# Shaping a nanobody against a head-tail adaptor protein

The starting design is a nanobody with this sequence: EVQLVESGGGLVQPGGSLTLSCAASGSGYIISIMAWYRQAPGKKRELVAGILSNGDTEYMDSVKGRFTISRDNAKNSVYLQMNSLRAEDTAVYYCTADALRLSADGSTLYWGQGTLVTVSS

It sits against the strands and nearby loops of its target, a head-tail adaptor protein: MRVLEFSVMGQQIEKRGDFSGLVAGSEQYMTAKFYFDREWAGKVKVAEFRRIDSKIAECFSEKITGNCCIVRTEVLHGKKWYVNVVGLGKDGMKLSTNRVEVKQEE

Co-folded model of the target and the binder:
């Protein structure tokens, strides 16, 4: 199982560490691990995965628990996918990031 | 743009039940998260329950075991089954939907106009 790491600071998400050697069509589950700053504390955190290199964009949402979630196998096809994070506060405030691109070998 | 249409609010006795419904309409969006918030007079708005497109849920502690959130992805609709209602559940309940566009870097949280739930003898 491979772990893909991301730094999340305010509205910015960035890749952290090694993203080399990813291969499209792998049936191997991957885990996303997120390093959040204090602005994200106390929010319900959700990763939004997108595959937009097809003619119809698809999005898959995963609840982040223990700063981790699975990367759905549905996005592991094609040359690239995107992830962003959304935080929903208990008072109705929303915090969200840009999306970051993850490339993979076909 | 996404529009949210809420229904199901009303007056109910303590211990009673209500089902809230909310339908999201619009094109060009993928609805990732749907949720219910509530706000009672003089209180801060609070998240009651949320549900992701994959069925994962989140509940505030005071409603666990009494409220059930569910979702029909084909209709972009969310439901809140409220059982064992108490006076402290009296509030305006707001449906929300977090919507993703293909061309946007992020998503937009849309809000309904609210539906009043009154729990009173």
């Amino acid at each position: 199982m491979r772990v893909l790491e991301f730094s999340v600071m305010g509205q910015q998400i960035e890749k952290r560490g090694d993203f080399s050697g990813l291969v499209a069509g792998s049936e191997q589950y991957m885990t996303a691990k997120f390093y959040f700053d204090r602005e994200w504390a106390g929010k319900v955190k959700v990763a939004e995965f997108r595959r937009i290199d097809s003619k119809i964009a698809e999005c898959f949402s995963e609840k982040i628990t223990g700063n981790c979630c699975i990367v759905r196998t549905e996005v592991l096809h094609g040359k690239k996918w995107y992830v962003n994070v959304v935080g929903l506060g208990k008072d109705g405030m929303k915090l969200s990031t840009n999306r970051v691109e993850v490339k993979q070998e076909e | 743009e996404v529009q949210l249409v809420e229904s199901g609010g009303g007056l109910v006795q303590p211990g009673g039940s209500l089902t809230l419904s909310c339908a999201a309409s619009g094109s060009g969006y993928i609805i990732s998260i749907m949720a219910w918030y509530r706000q009672a007079p003089g209180k801060k708005r609070e998240l009651v329950a949320g549900i992701l497109s994959n069925g994962d849920t989140e509940y505030m502690d005071s409603v666990k075991g009494r409220f059930t959130i569910s979702r029909d992805n084909a209709k972009n609709s969310v439901y809140l089954q409220m059982n064992s209602l108490r006076a402290e559940d009296t509030a305006v309940y707001y449906c929300t939907a977090d919507a993703l566009r293909l061309s946007a870097d992020g998503s937009t949280l849309y809000w309904g106009q609210g539906t009043l739930v009154t729990v009173s003898s």

Numbering runs sequentially along each chain, not by an antibody scheme. In the binder's CDR1 loop, I33 rests on target V46 and L88. In CDR2, L52 covers target V46 and S61 to K63, while binder E58 pairs with target K63. In CDR3, D98 and S107 hold target K94. Framework residues Y37, L47 and W111 meet the target between G89 and G92.

All structures and outcomes here are computed rather than measured, with each effect drawn from a comparison of predicted interfaces. Each design is built on, and compared with, the best so far: the incumbent.

## S32R and I33V

Problem: What follows from S32R and I33V together in CDR1?

Solution: The predicted effect is negative. Binder S32 hydrogen-bonds to target E48 and I33 covers target V46 and L88, but the edited nanobody cannot be placed reliably. Crowding by arginine or looser packing by valine could be responsible.

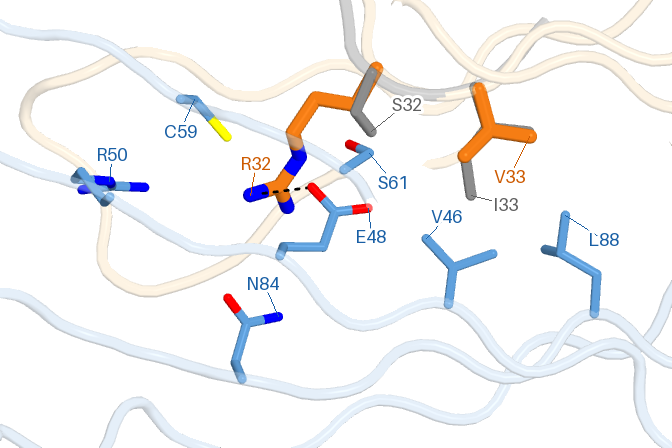
S32R and I33V near target V46, E48 and L88, with old side chains gray, new ones orange and target residues blue. These views use one predicted model apiece and draw its polar contacts as dashes; some don't hold up in repeat predictions, and the text doesn't count them.

## S103E

Problem: How does S103E, an added acid in CDR3, fare?

Solution: The modelled interface improves, and the edit is kept. Serine has no steady partner, whereas glutamate grazes target R99. Binder I33 also gains target V86, and binder D105 meets target N98. Attraction between opposite charges may contribute.

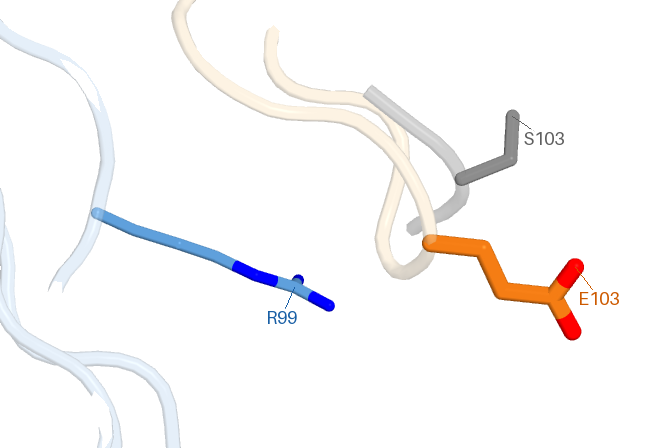
S103E beside target R99.

## S53R

Problem: What does S53R do in CDR2?

Solution: It gives a better predicted binder, the new incumbent. Both side chains only brush target C59 and S61, so local contacts do not explain the gain. Elsewhere, binder E103 adds a backbone hydrogen bond to target R99.

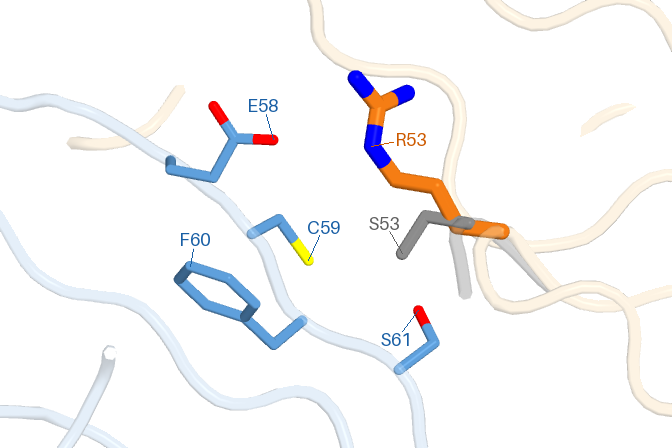
S53R beside target C59 and S61.

## I33F and N54L

Problem: How does the target take I33F in CDR1 with N54L in CDR2?

Solution: The modelled interface deteriorates. Phenylalanine keeps isoleucine's partners, target V46, V86 and L88. Leucine trades asparagine's hydrogen bonds to target E62 and the S61 backbone for contact with target R72. That polar loss is a plausible cost, though the edits are not separated.

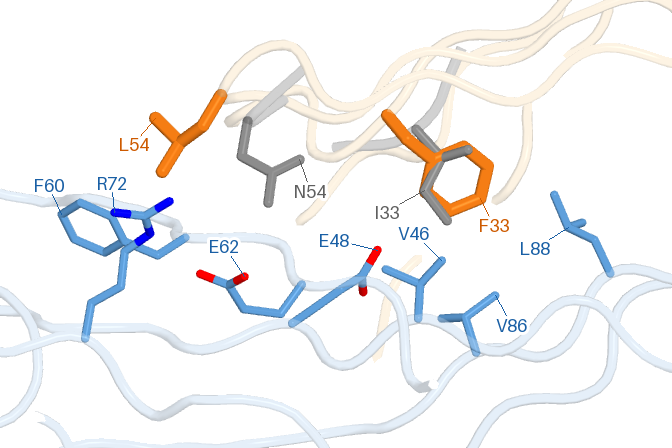
I33F and N54L among target V46, E62, R72 and L88.

## E103D and A104S

Problem: What happens when CDR3 receives E103D and A104S?

Solution: By the model, this design is less likely to bind. The shorter acid loses its backbone hydrogen bond to target R99. Binder position 104 gives up backbone bonds to target R50 and R99 and merely skims R50. A new salt bridge from binder D105 to target R99 does not appear to compensate.

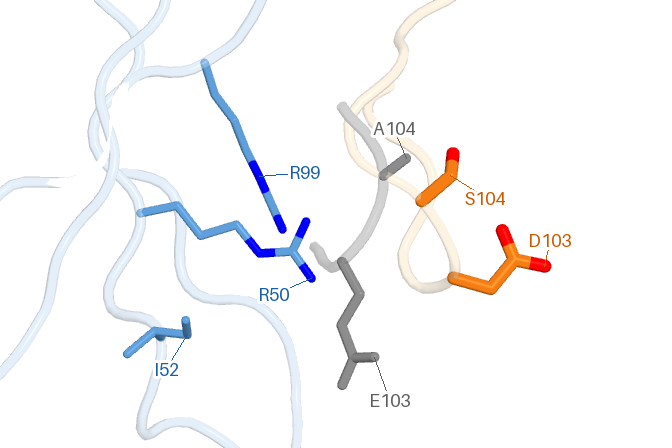
E103D and A104S near target R50, I52 and R99.

## D105L

Problem: What comes of D105L, a hydrophobic replacement in CDR3?

Solution: The result is a poorer predicted binder. Aspartate lies against target N98 and bonds through its backbone to target R50, while leucine finds no lasting partner. Binder L100 and L102 also lose their packing against R50, suggesting that the wider loop is disturbed.

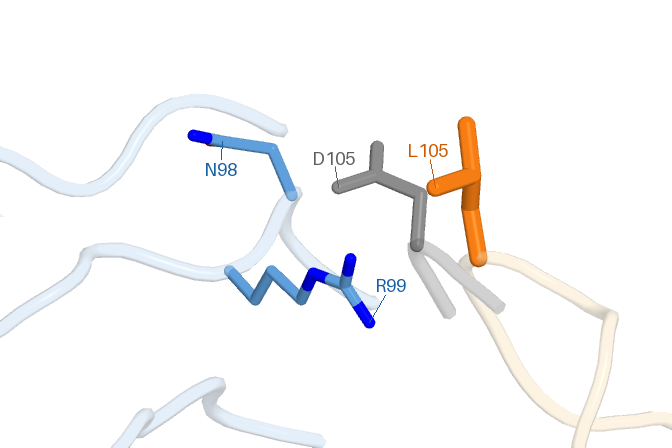
D105L near target N98 and R99.

## L100F and D105E

Problem: Where does pairing L100F with D105E in CDR3 lead?

Solution: The predicted effect is positive, and both edits join the incumbent. Phenylalanine, like leucine, lies on target R50 and C59. Glutamate exchanges aspartate's contacts with target R50 and N98 for packing and a salt bridge with target R99. Its longer reach may help, but neither edit can claim the credit alone.

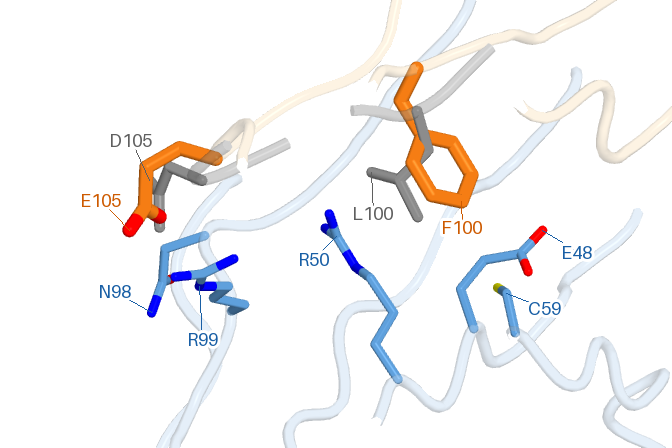
L100F and D105E with target R50, C59, N98 and R99.

## F100V

Problem: Does shrinking that CDR3 side chain with F100V matter?

Solution: The prediction is about level, and the incumbent stays. Valine still meets target R50 and C59, so a ring seems unnecessary. Binder E105 loses its salt bridge while other contacts form, which cautions against treating that bridge as essential.

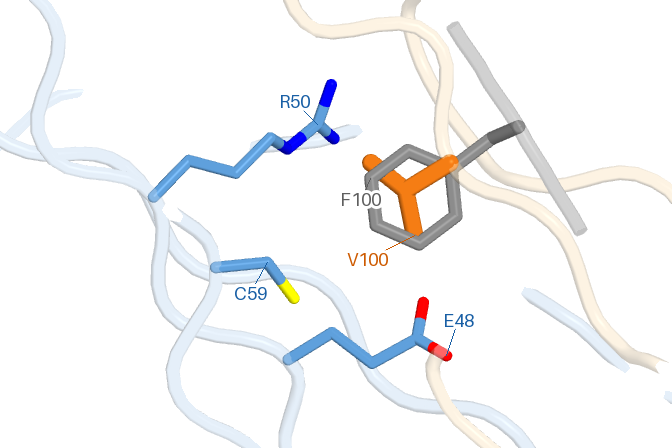
F100V beside target E48, R50 and C59.

## A35M

Problem: What does the longer side chain of A35M bring to CDR1?

Solution: Binding becomes less likely, by the model. Alanine scarcely reaches target L88 and methionine settles against it, but binder D56 loses target K63. The extra bulk may shift the fit.

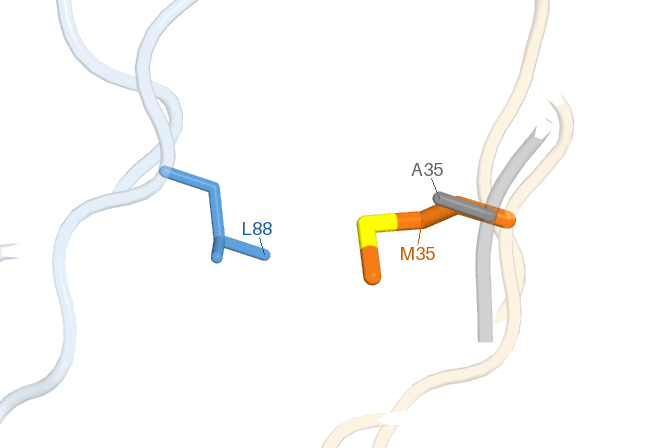
A35M beside target L88.

## A104S

Problem: How does A104S behave alone in CDR3?

Solution: The predicted effect is neutral, and the edit is left out. Either residue bonds to target R50 through its backbone. This points toward E103D as the earlier pair's problem, although the incumbent has since changed.

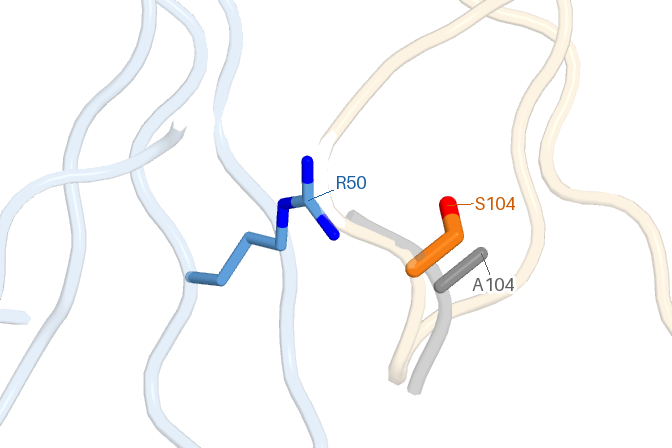
A104S beside target R50.

## S107V and T108Q

Problem: What about S107V with T108Q, further along CDR3?

Solution: The modelled interface deteriorates sharply. Serine holds target K94 by backbone and side-chain hydrogen bonds, whereas valine makes neither and only grazes target E48, N84 and R99. Glutamine loses threonine's faint touch on K94. The missing serine hydroxyl is a likely cause, though not an isolated one.

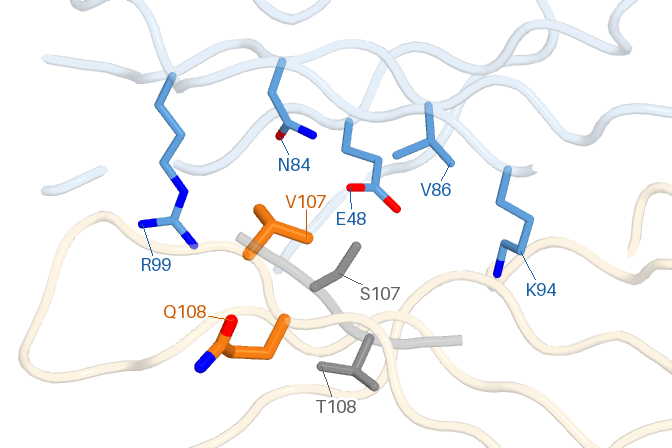
S107V and T108Q near target E48, N84, K94 and R99.

## R53Y

Problem: How does R53Y, an aromatic swap in CDR2, compare?

Solution: It makes a poorer predicted binder. Tyrosine skims target C59 and S61 just as arginine does, but binder D56 now lies close to the like-charged target E62. Arginine's positive charge may suit this acidic neighborhood, which would also fit its advantage over serine.

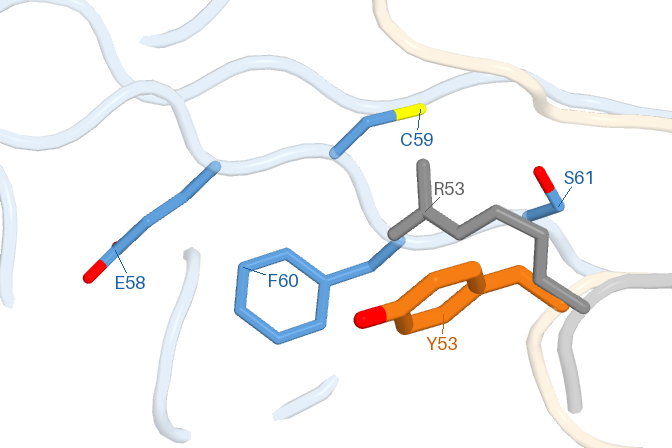
R53Y beside target C59 and S61.

## I30Y

Problem: What does I30Y change in CDR1?

Solution: The design is about as likely to bind, by the model, so isoleucine stays. Both residues lean on target C59. Framework contacts shift in an apparently even trade, with binder L47 releasing target K90 as binder K44 and R45 meet target D91.

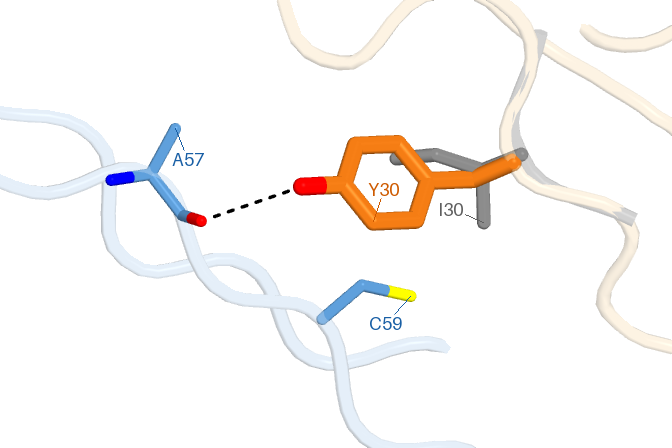
I30Y beside target A57 and C59.

## A104Q

Problem: How does CDR3 respond to A104Q?

Solution: The modelled interface holds steady, and alanine remains. The backbone bond to target R50 survives, though binder L102 stops packing against that residue. The side chain at 104 seems to matter little.

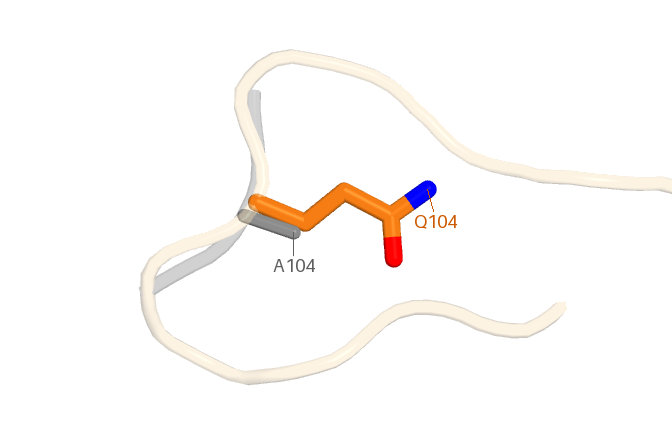
A104Q, with no target residue near enough to draw.

## L52Q

Problem: What is the effect of L52Q in CDR2?

Solution: The predicted effect is strongly negative. Leucine nestles among target V46, S61, E62 and K63, and with glutamine the model finds no dependable arrangement. A polar amide probably suits this closely packed spot badly.

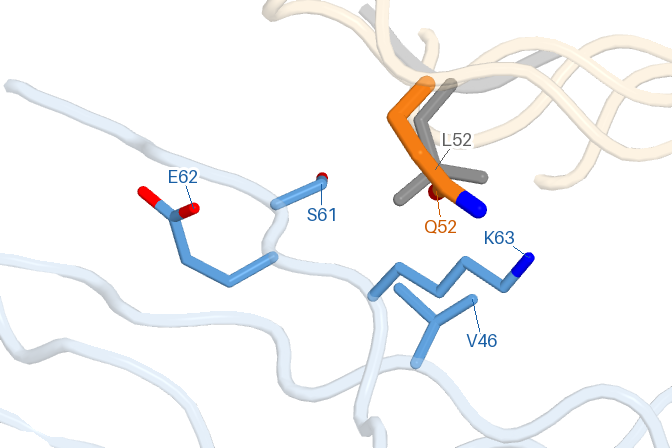
L52Q among target V46, S61, E62 and K63.

## L52M

Problem: And what about L52M at the same position?

Solution: The modelled interface deteriorates, so leucine stays. Methionine retains target V46 and K63 but loses S61 and E62. Leucine's branched shape appears to matter alongside its hydrophobicity.

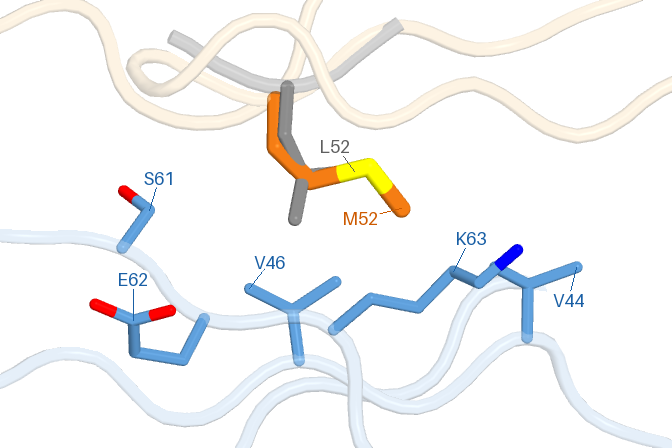
L52M among target V46, S61, E62 and K63.

## The design with S53R, L100F, S103E and D105E

The overall best is a far better predicted binder than the start, with a confidently modelled interface: EVQLVESGGGLVQPGGSLTLSCAASGSGYIISIMAWYRQAPGKKRELVAGILRNGDTEYMDSVKGRFTISRDNAKNSVYLQMNSLRAEDTAVYYCTADAFRLEAEGSTLYWGQGTLVTVSS

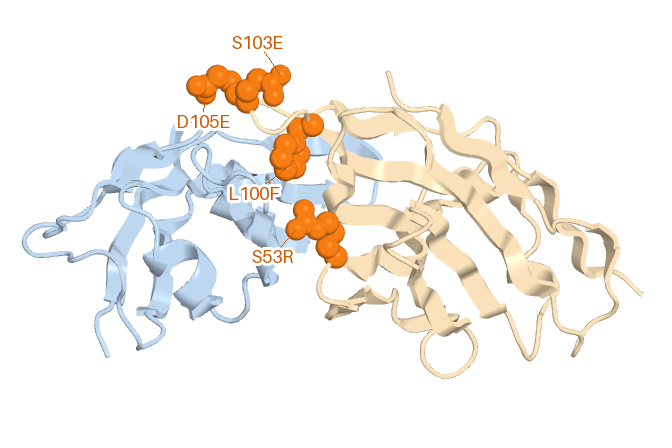
The final complex, with the target pale blue, the binder pale orange and the side chains changed from the start as orange spheres.

What does this target want? The predictions favor leucine at binder position 52, against target V46 and K63, and hydrogen-bonding serine at 107, facing target K94. They also favor arginine at 53 and glutamates at 103 and 105, near target R99. The evidence for S107 and E105 comes from paired edits.

The modelled interface also rests on hydrophobic I33, polar N54 and the binder's untested anchors: the salt bridges of E58 and D98 and the framework contacts. Binder position 100 accepts phenylalanine or valine, position 30 accepts isoleucine or tyrosine, and position 104 tolerates several side chains.

The predictions discourage glutamine or methionine at binder position 52, methionine at 35, tyrosine at 53 and leucine at 105, along with edits that give up the hydrogen bonds to target K94.